# Reading a minibinder's interface with a host attachment protein

Our target is a host attachment protein from a Planctomycetaceae bacterium, or possibly one domain of it: MTFKHEAVRPSTTWILVADRARAKLFAGEWPELSDFHEIEDFAHPEGGAHQRDVESDRPGLFRTSNGGGSAASDLTDFVHRTATEFARELVDRLQHGKDTNAYGRLVIIAPAMLLGVLRDELPAPLTKLLVADLDKDLTHQNNESIQAHVRDLLALPSGQT

We start from this 63-residue minibinder: SKEERREELEKSLFRLNAYHLAEVVDMEHAKANGDEESYEHRKAKIKEYEEQIAIVKEELAAL

Structure prediction before any mutation:
Amino acid sequence: MTFKHEAVRPSTTWILVADRARAKLFAGEWPELSDFHEIEDFAHPEGGAHQRDVESDRPGLFRTSNGGGSAASDLTDFVHRTATEFARELVDRLQHGKDTNAYGRLVIIAPAMLLGVLRDELPAPLTKLLVADLDKDLTHQNNESIQAHVRDLLALPSGQT
Amino acid sequence: SKEERREELEKSLFRLNAYHLAEVVDMEHAKANGDEESYEHRKAKIKEYEEQIAIVKEELAAL
Repeated sequence: MTFKHEAVRPSTTWILVADRARAKLFAGEWPELSDFHEIEDFAHPEGGAHQRDVESDRPGLFRTSNGGGSAASDLTDFVHRTATEFARELVDRLQHGKDTNAYGRLVIIAPAMLLGVLRDELPAPLTKLLVADLDKDLTHQNNESIQAHVRDLLALPSGQT
Repeated sequence: SKEERREELEKSLFRLNAYHLAEVVDMEHAKANGDEESYEHRKAKIKEYEEQIAIVKEELAAL
């Protein structure tokens, strides 16, 4: 019997904190999130990549019974599309980290709509690493505050590390 | 050109209206969950978007 060379789950936890315009990626060592630090910033690309001259961004070209401005459905579609584009960028980064064994646990903190889109975009292997999520926008908080929210979310004891 | 500027402003207005709507939806969700911190944050973001929308509308009217 070999004494087991177990597949080593990294002790590093990644914490993604995002809103519709930006995200921050943090790392901390499980279980206490020691050595907590930011490793990367993301910005949502402002809509320069999609010009929808026929369909889209001229009020009054596609009118609904709801009025003369941009229809609420057009706005909702835009928000969902741009959120999906941003979520895919974030998930690609998380996937790369998984492929290089950079982390073993994942936490996602984002407002409700973006959190839902992120969960929909996560492939099953990454979903298995997701140990918690939080419906909140913490992108404007400092590292100590974000760490405290994450520790609270995970019900981690203080003081032992 | 004036036409290029108009197109830029119309795109900005559409984007600002979209993000304003998204913030309103998220604010209502925060209120339903009793999340006071998120509620106040989103309320402030909504005000910022409304101010920006007003500025863009004024520039469009001046073209």

The site on the target runs from a hydrophobic patch at Leu75, Phe78 and Val79, past Arg20, to a polar stretch between Asp135 and Gln141. Every structure and binding outcome here is computed rather than measured.

## Design 1

We begin with p.Phe14Tyr and p.Glu23Gln. The binder's Phe14 rests against target Asp74, Leu75 and Phe78, while its Glu23 forms a salt bridge with target Arg20.

Grafting these onto the starting binder greatly loosens its predicted grip. No reliable pose emerges, so we cannot tell whether the added hydroxyl or the missing charge matters more.

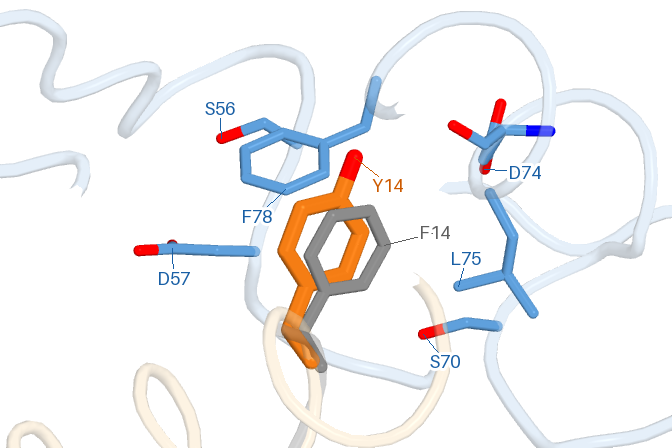
Here p.Phe14Tyr is overlaid on the starting pose, old side chain gray and new orange, with target residues including Leu75 and Phe78 in blue. The close-ups each come from a single predicted structure, whose polar contacts are dashed; only those that persist from model to model count as bonds in the text.

## Design 2

Back on the starting binder, we make p.Tyr19Phe and p.Ala22Asp. Its Tyr19 touches target Phe78, and its Ala22 touches target Arg20 and Val79.

The modelled hold weakens sharply, leaving the binder's position uncertain. Pressing a carboxylate against valine may be costly, though neither substitution is isolated.

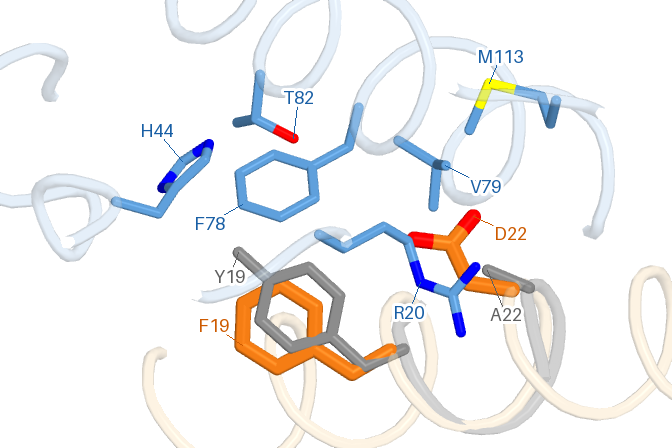
We overlay p.Tyr19Phe and p.Ala22Asp on the starting pose, near target Arg20, Phe78 and Val79.

## Design 3

Next come p.Arg15Val and p.Asp26Glu, in the binder's first helix. Arg15 pairs with target Glu46 and leans on target Phe78; Asp26 pairs with target Arg20.

The predicted effect on binding is positive, making this the current lead. The binder shifts and both salt bridges disappear: its Val15 keeps the contact with target Phe78, and its Glu26 grazes target Pro111, Ala112 and Met113. Perhaps the new seating is worth more than those charge pairs.

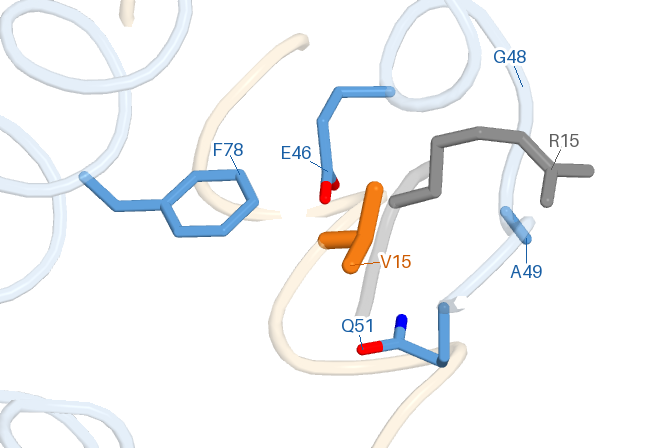
We see p.Arg15Val beside target Glu46 and Phe78.

## Design 4

Consider p.Tyr19His and p.Leu21Gln. In the current lead, Tyr19 lies against target Arg20, Glu46 and Phe78, and Leu21 against target Leu75.

The computed consequence for complex formation is a large loss. Without a dependable pose, we can only suspect that these more polar side chains cover the hydrophobic patch poorly.

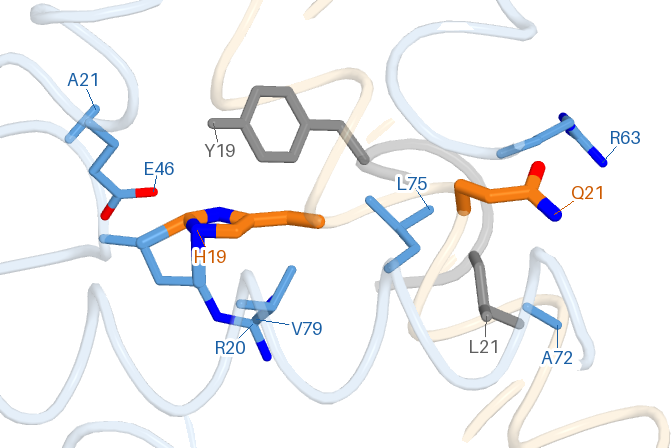
Target Arg20, Glu46 and Leu75 accompany p.Tyr19His and p.Leu21Gln.

## Design 5

Now p.Tyr19Phe alters that same ring, while p.Glu23Arg replaces the binder's partner for target Arg20.

Our calculations indicate that the pair strongly disfavors complex formation. They settle on no trustworthy arrangement, but repulsion between two arginines is a plausible cause.

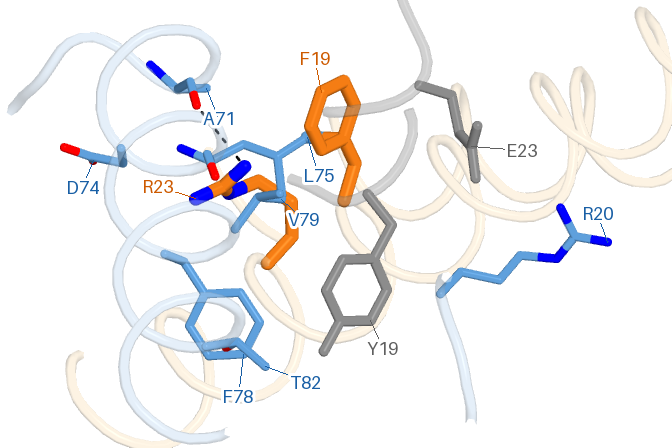
This view shows p.Tyr19Phe and p.Glu23Arg with target Arg20 and Phe78.

## Design 6

With p.Lys11Thr and p.Asp35Gln, we replace a first-helix lysine touching target Gln51 and a loop aspartate paired with target Lys136.

Grafting them onto the current lead loosens its predicted grip. Binder Thr11 meets target Phe62, and binder Gln35 hydrogen-bonds to the backbone of target Asp135. These contacts may not repay the lost salt bridge.

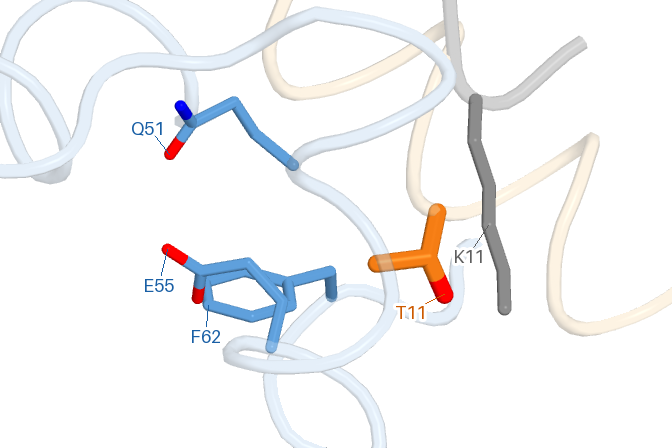
We see p.Lys11Thr near target Gln51 and Phe62.

## Design 7

Take p.Asp35Ser and p.Glu37Asp. Both original acids pair with target Lys136, and Glu37, on the binder's second helix, also hydrogen-bonds to target Gln141.

The modelled hold loosens. Binder Ser35 finds no lasting partner, and binder Asp37 only brushes target His140 and Gln141. Engaging the lysine probably takes both charge and reach.

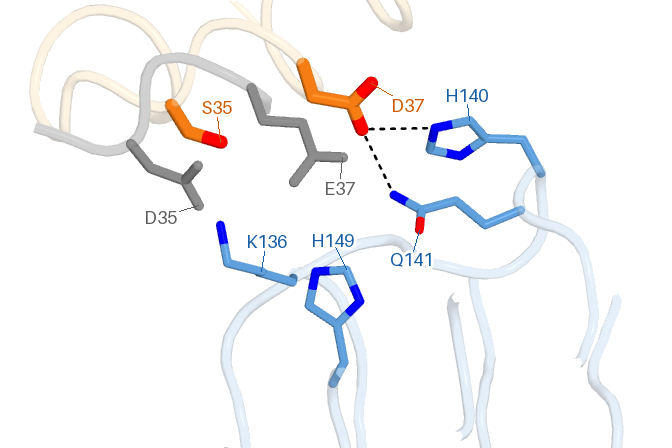
Target Lys136, His140 and Gln141 appear with p.Asp35Ser and p.Glu37Asp.

## Design 8

Here p.Tyr19Phe joins p.Asn33Lys. The binder's Tyr19 contacts target Arg20, Glu46 and Phe78; its Asn33, late in the first helix, scarcely reaches target Asp135.

The expected effect on binding is positive, and both substitutions enter the current lead. Binder Phe19 stays against target Arg20 and Phe78, while binder Lys33 gains a salt bridge to target Asp135 and a hydrogen bond to its backbone. That pairing may explain the gain. Since phenylalanine is tolerated here, its companions look the likelier culprits in designs 2 and 5.

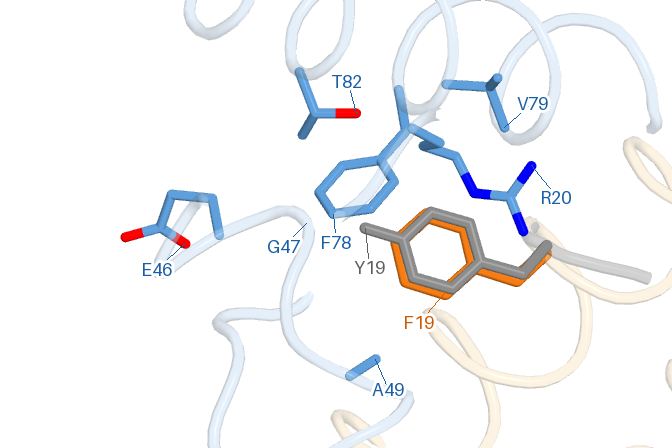
Here is p.Tyr19Phe among target Arg20, Glu46 and Phe78.

## Design 9

We turn to p.Lys33Glu and p.Lys45Met. The binder's Lys33 holds target Asp135, whereas its second-helix Lys45 has no regular partner.

For complex formation, the predicted consequence is a heavy loss. The binder moves, with its Glu33 close to target Asp135, suggesting that attraction has become repulsion.

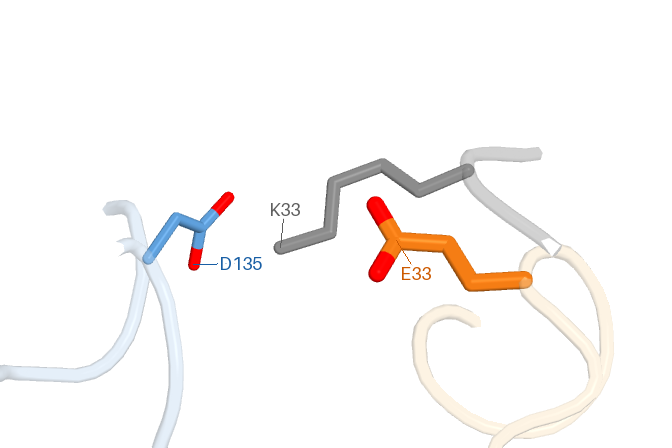
This view places p.Lys33Glu beside target Asp135.

## Design 10

Our substitutions are p.Arg5Tyr and p.Phe14His. Binder Arg5 makes no persistent contact, while binder Phe14 nestles among target Ser70, Asp74, Leu75 and Phe78.

The calculations strongly disfavor this complex. In a shifted pose, binder Tyr5 meets target Arg58, and binder His14 touches target Gly67 and Leu75 and hydrogen-bonds to the target's Gly69 backbone. Binder His41 gains target Asp137, but binder Leu21 leaves target Leu75. The new contacts apparently cannot replace the lost hydrophobic packing.

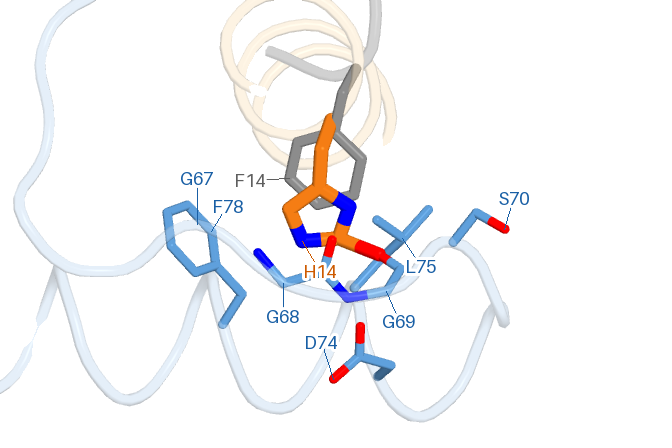
We see p.Phe14His with target Gly69, Leu75 and Phe78.

## Design 11

Now p.Phe14Asn replaces that same ring, and p.Glu59Arg changes a second-helix residue lacking stable target contacts.

Adding these to the current lead greatly loosens its computed grip. No convincing pose remains; a small amide probably cannot cover the patch as phenylalanine does.

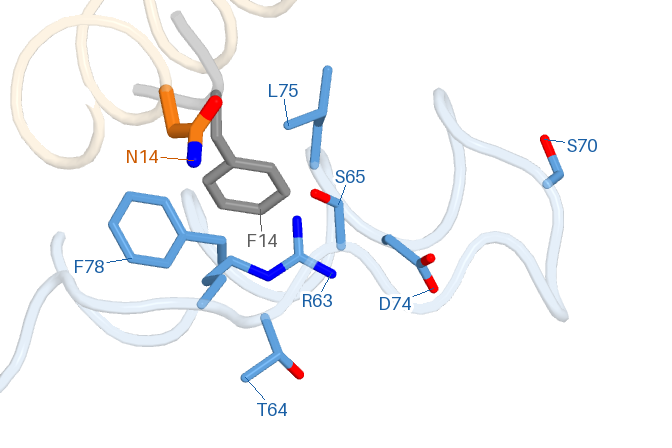
Target Asp74, Leu75 and Phe78 accompany p.Phe14Asn.

## Design 12

We pair p.Glu23Gln with p.Glu48Phe. The binder's Glu23 bridges to target Arg20, while its second-helix Glu48 holds nothing on the target consistently.

The predicted hold becomes much weaker, and the pose unreliable. Every design removing this charge at position 23 fares similarly, implicating the salt bridge, although each carries a second substitution.

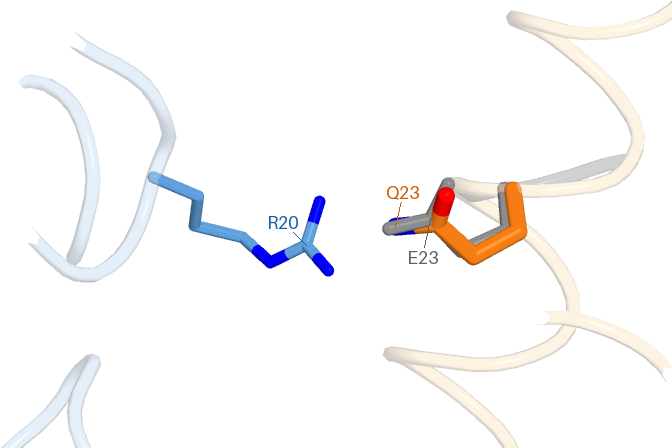
We overlay p.Glu23Gln on the current lead's pose beside target Arg20.

## Design 13

Consider p.Glu10Asp with p.Lys33Glu. Binder Glu10, in the first helix, has no sustained target contact; binder Lys33 pairs with target Asp135.

The computed effect on binding is negative. The binder shifts, its Asp10 remains unengaged, and its Glu33 skims target Lys136. As in design 9, the missing salt bridge is a likely cost.

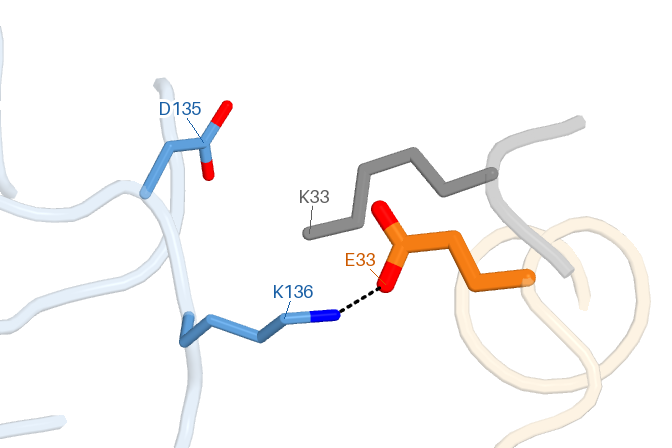
Here is p.Lys33Glu with target Asp135 and Lys136.

## Design 14

Next are p.Phe14His and p.Glu26Phe. Binder Phe14 covers the hydrophobic patch. Binder Glu26 now hydrogen-bonds to the backbone of target Met113, while sitting near the like-charged target Asp135.

The expected consequence for the complex is a large loss, with no credible pose. Poorer packing at position 14 and the loss of a hydrogen-bond acceptor at 26 could both contribute.

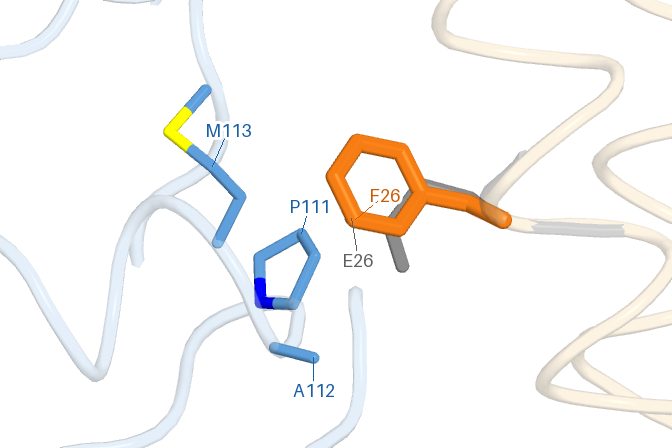
We overlay p.Glu26Phe on the current lead's pose near target Pro111, Ala112 and Met113.

## Design 15

Take p.Asn17Val and p.Phe19Ile. The binder's Asn17 touches target Leu75, and its Phe19 touches target Arg20 and Phe78.

Our calculations indicate that these disfavor complex formation. Binder Val17 retains its contact, but binder Ile19 keeps only target Arg20, and the shifted binder loses its Glu23 salt bridge. A branched side chain may not span this surface as a phenyl ring does.

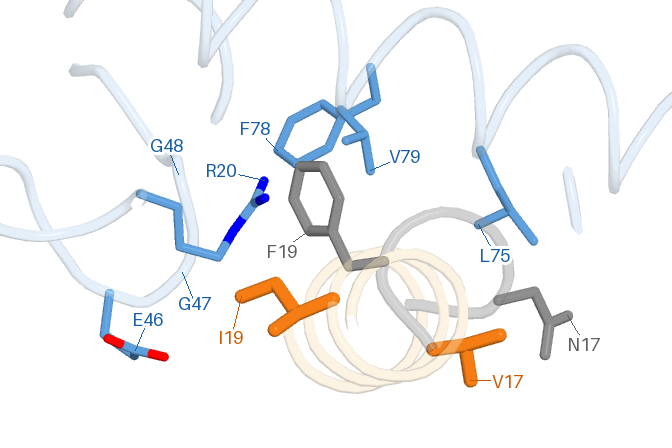
Target Arg20, Leu75 and Phe78 appear with p.Asn17Val and p.Phe19Ile.

## Design 16

With p.Leu21His and p.Glu26Tyr, we replace the leucine on target Leu75 and the glutamate bonded to the target's Met113 backbone.

Grafting them onto the current lead weakens its predicted grip severely. The pose is too uncertain to read, but added polarity at 21 and bulk at 26 would echo designs 4 and 14.

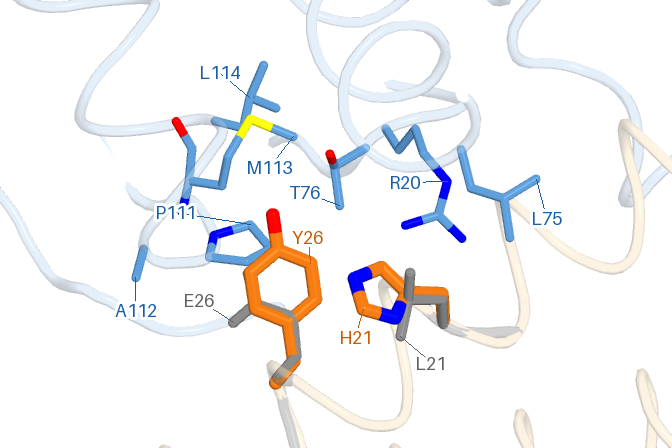
We overlay p.Leu21His and p.Glu26Tyr on the current lead's pose near target Leu75, Ala112 and Met113.

## Design 17

Now come p.Ser12Lys and p.Arg42His. The binder's first-helix Ser12 has no settled target contact; its second-helix Arg42 lies against target Asp137 in a salt bridge.

The modelled hold tightens greatly, and we keep both. The binder shifts: its Lys12 stays unengaged, its His42 just grazes target Asp137, and its His41 now packs against and hydrogen-bonds to that aspartate. Removing the arginine may make room for its neighbour, but the contacts do not fully explain so large a gain.

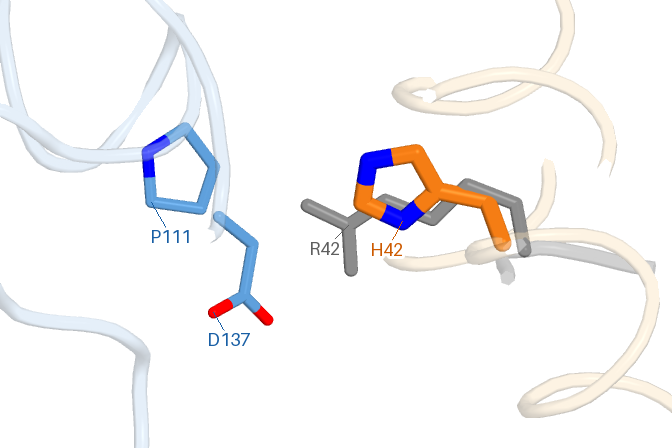
We see p.Arg42His with target Pro111 and Asp137.

## The resulting binder

Design 17 is our best overall, with a confidently modelled interface and far better predicted binding than the start. It carries p.Ser12Lys, p.Arg15Val, p.Tyr19Phe, p.Asp26Glu, p.Asn33Lys and p.Arg42His.

Here is its sequence: SKEERREELEKKLFVLNAFHLAEVVEMEHAKAKGDEESYEHHKAKIKEYEEQIAIVKEELAAL

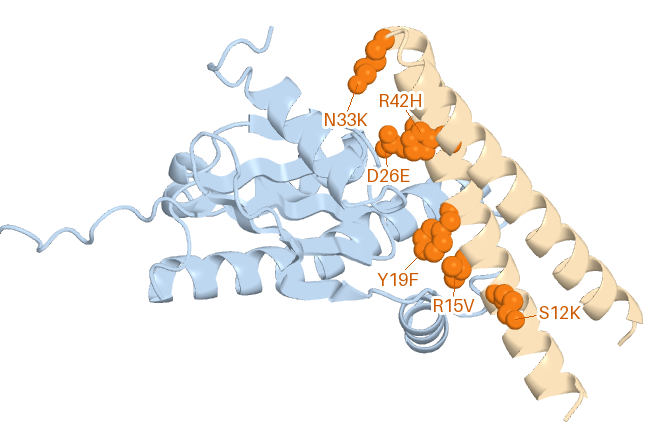
The whole complex shows the target in pale blue and the binder in pale orange, with substituted side chains as orange spheres.

## What this target wants

Because substitutions come in pairs, preferences at single positions remain inferences. The predictions favor a hydrophobic binder face over target Leu75, Phe78 and Val79: phenylalanines at 14 and 19, valine at 15, leucine at 21, and small alanines at 18 and 22.

Beside it, they favor complementary charges: binder Glu23 for target Arg20, binder Lys33 for target Asp135, and binder Asp35 and Glu37 for target Lys136. Hydrogen bonds complete the modelled interface, linking binder Glu26 to the backbone of target Ala112 and Met113, and binder His41, with histidine beside it at 42, to target Asp137.

On the binder, the predictions argue against polar replacements at 14 and 21, an acid at 22 or 33, aromatic bulk at 26, and losing the charge or reach of the acids at 23, 35 and 37.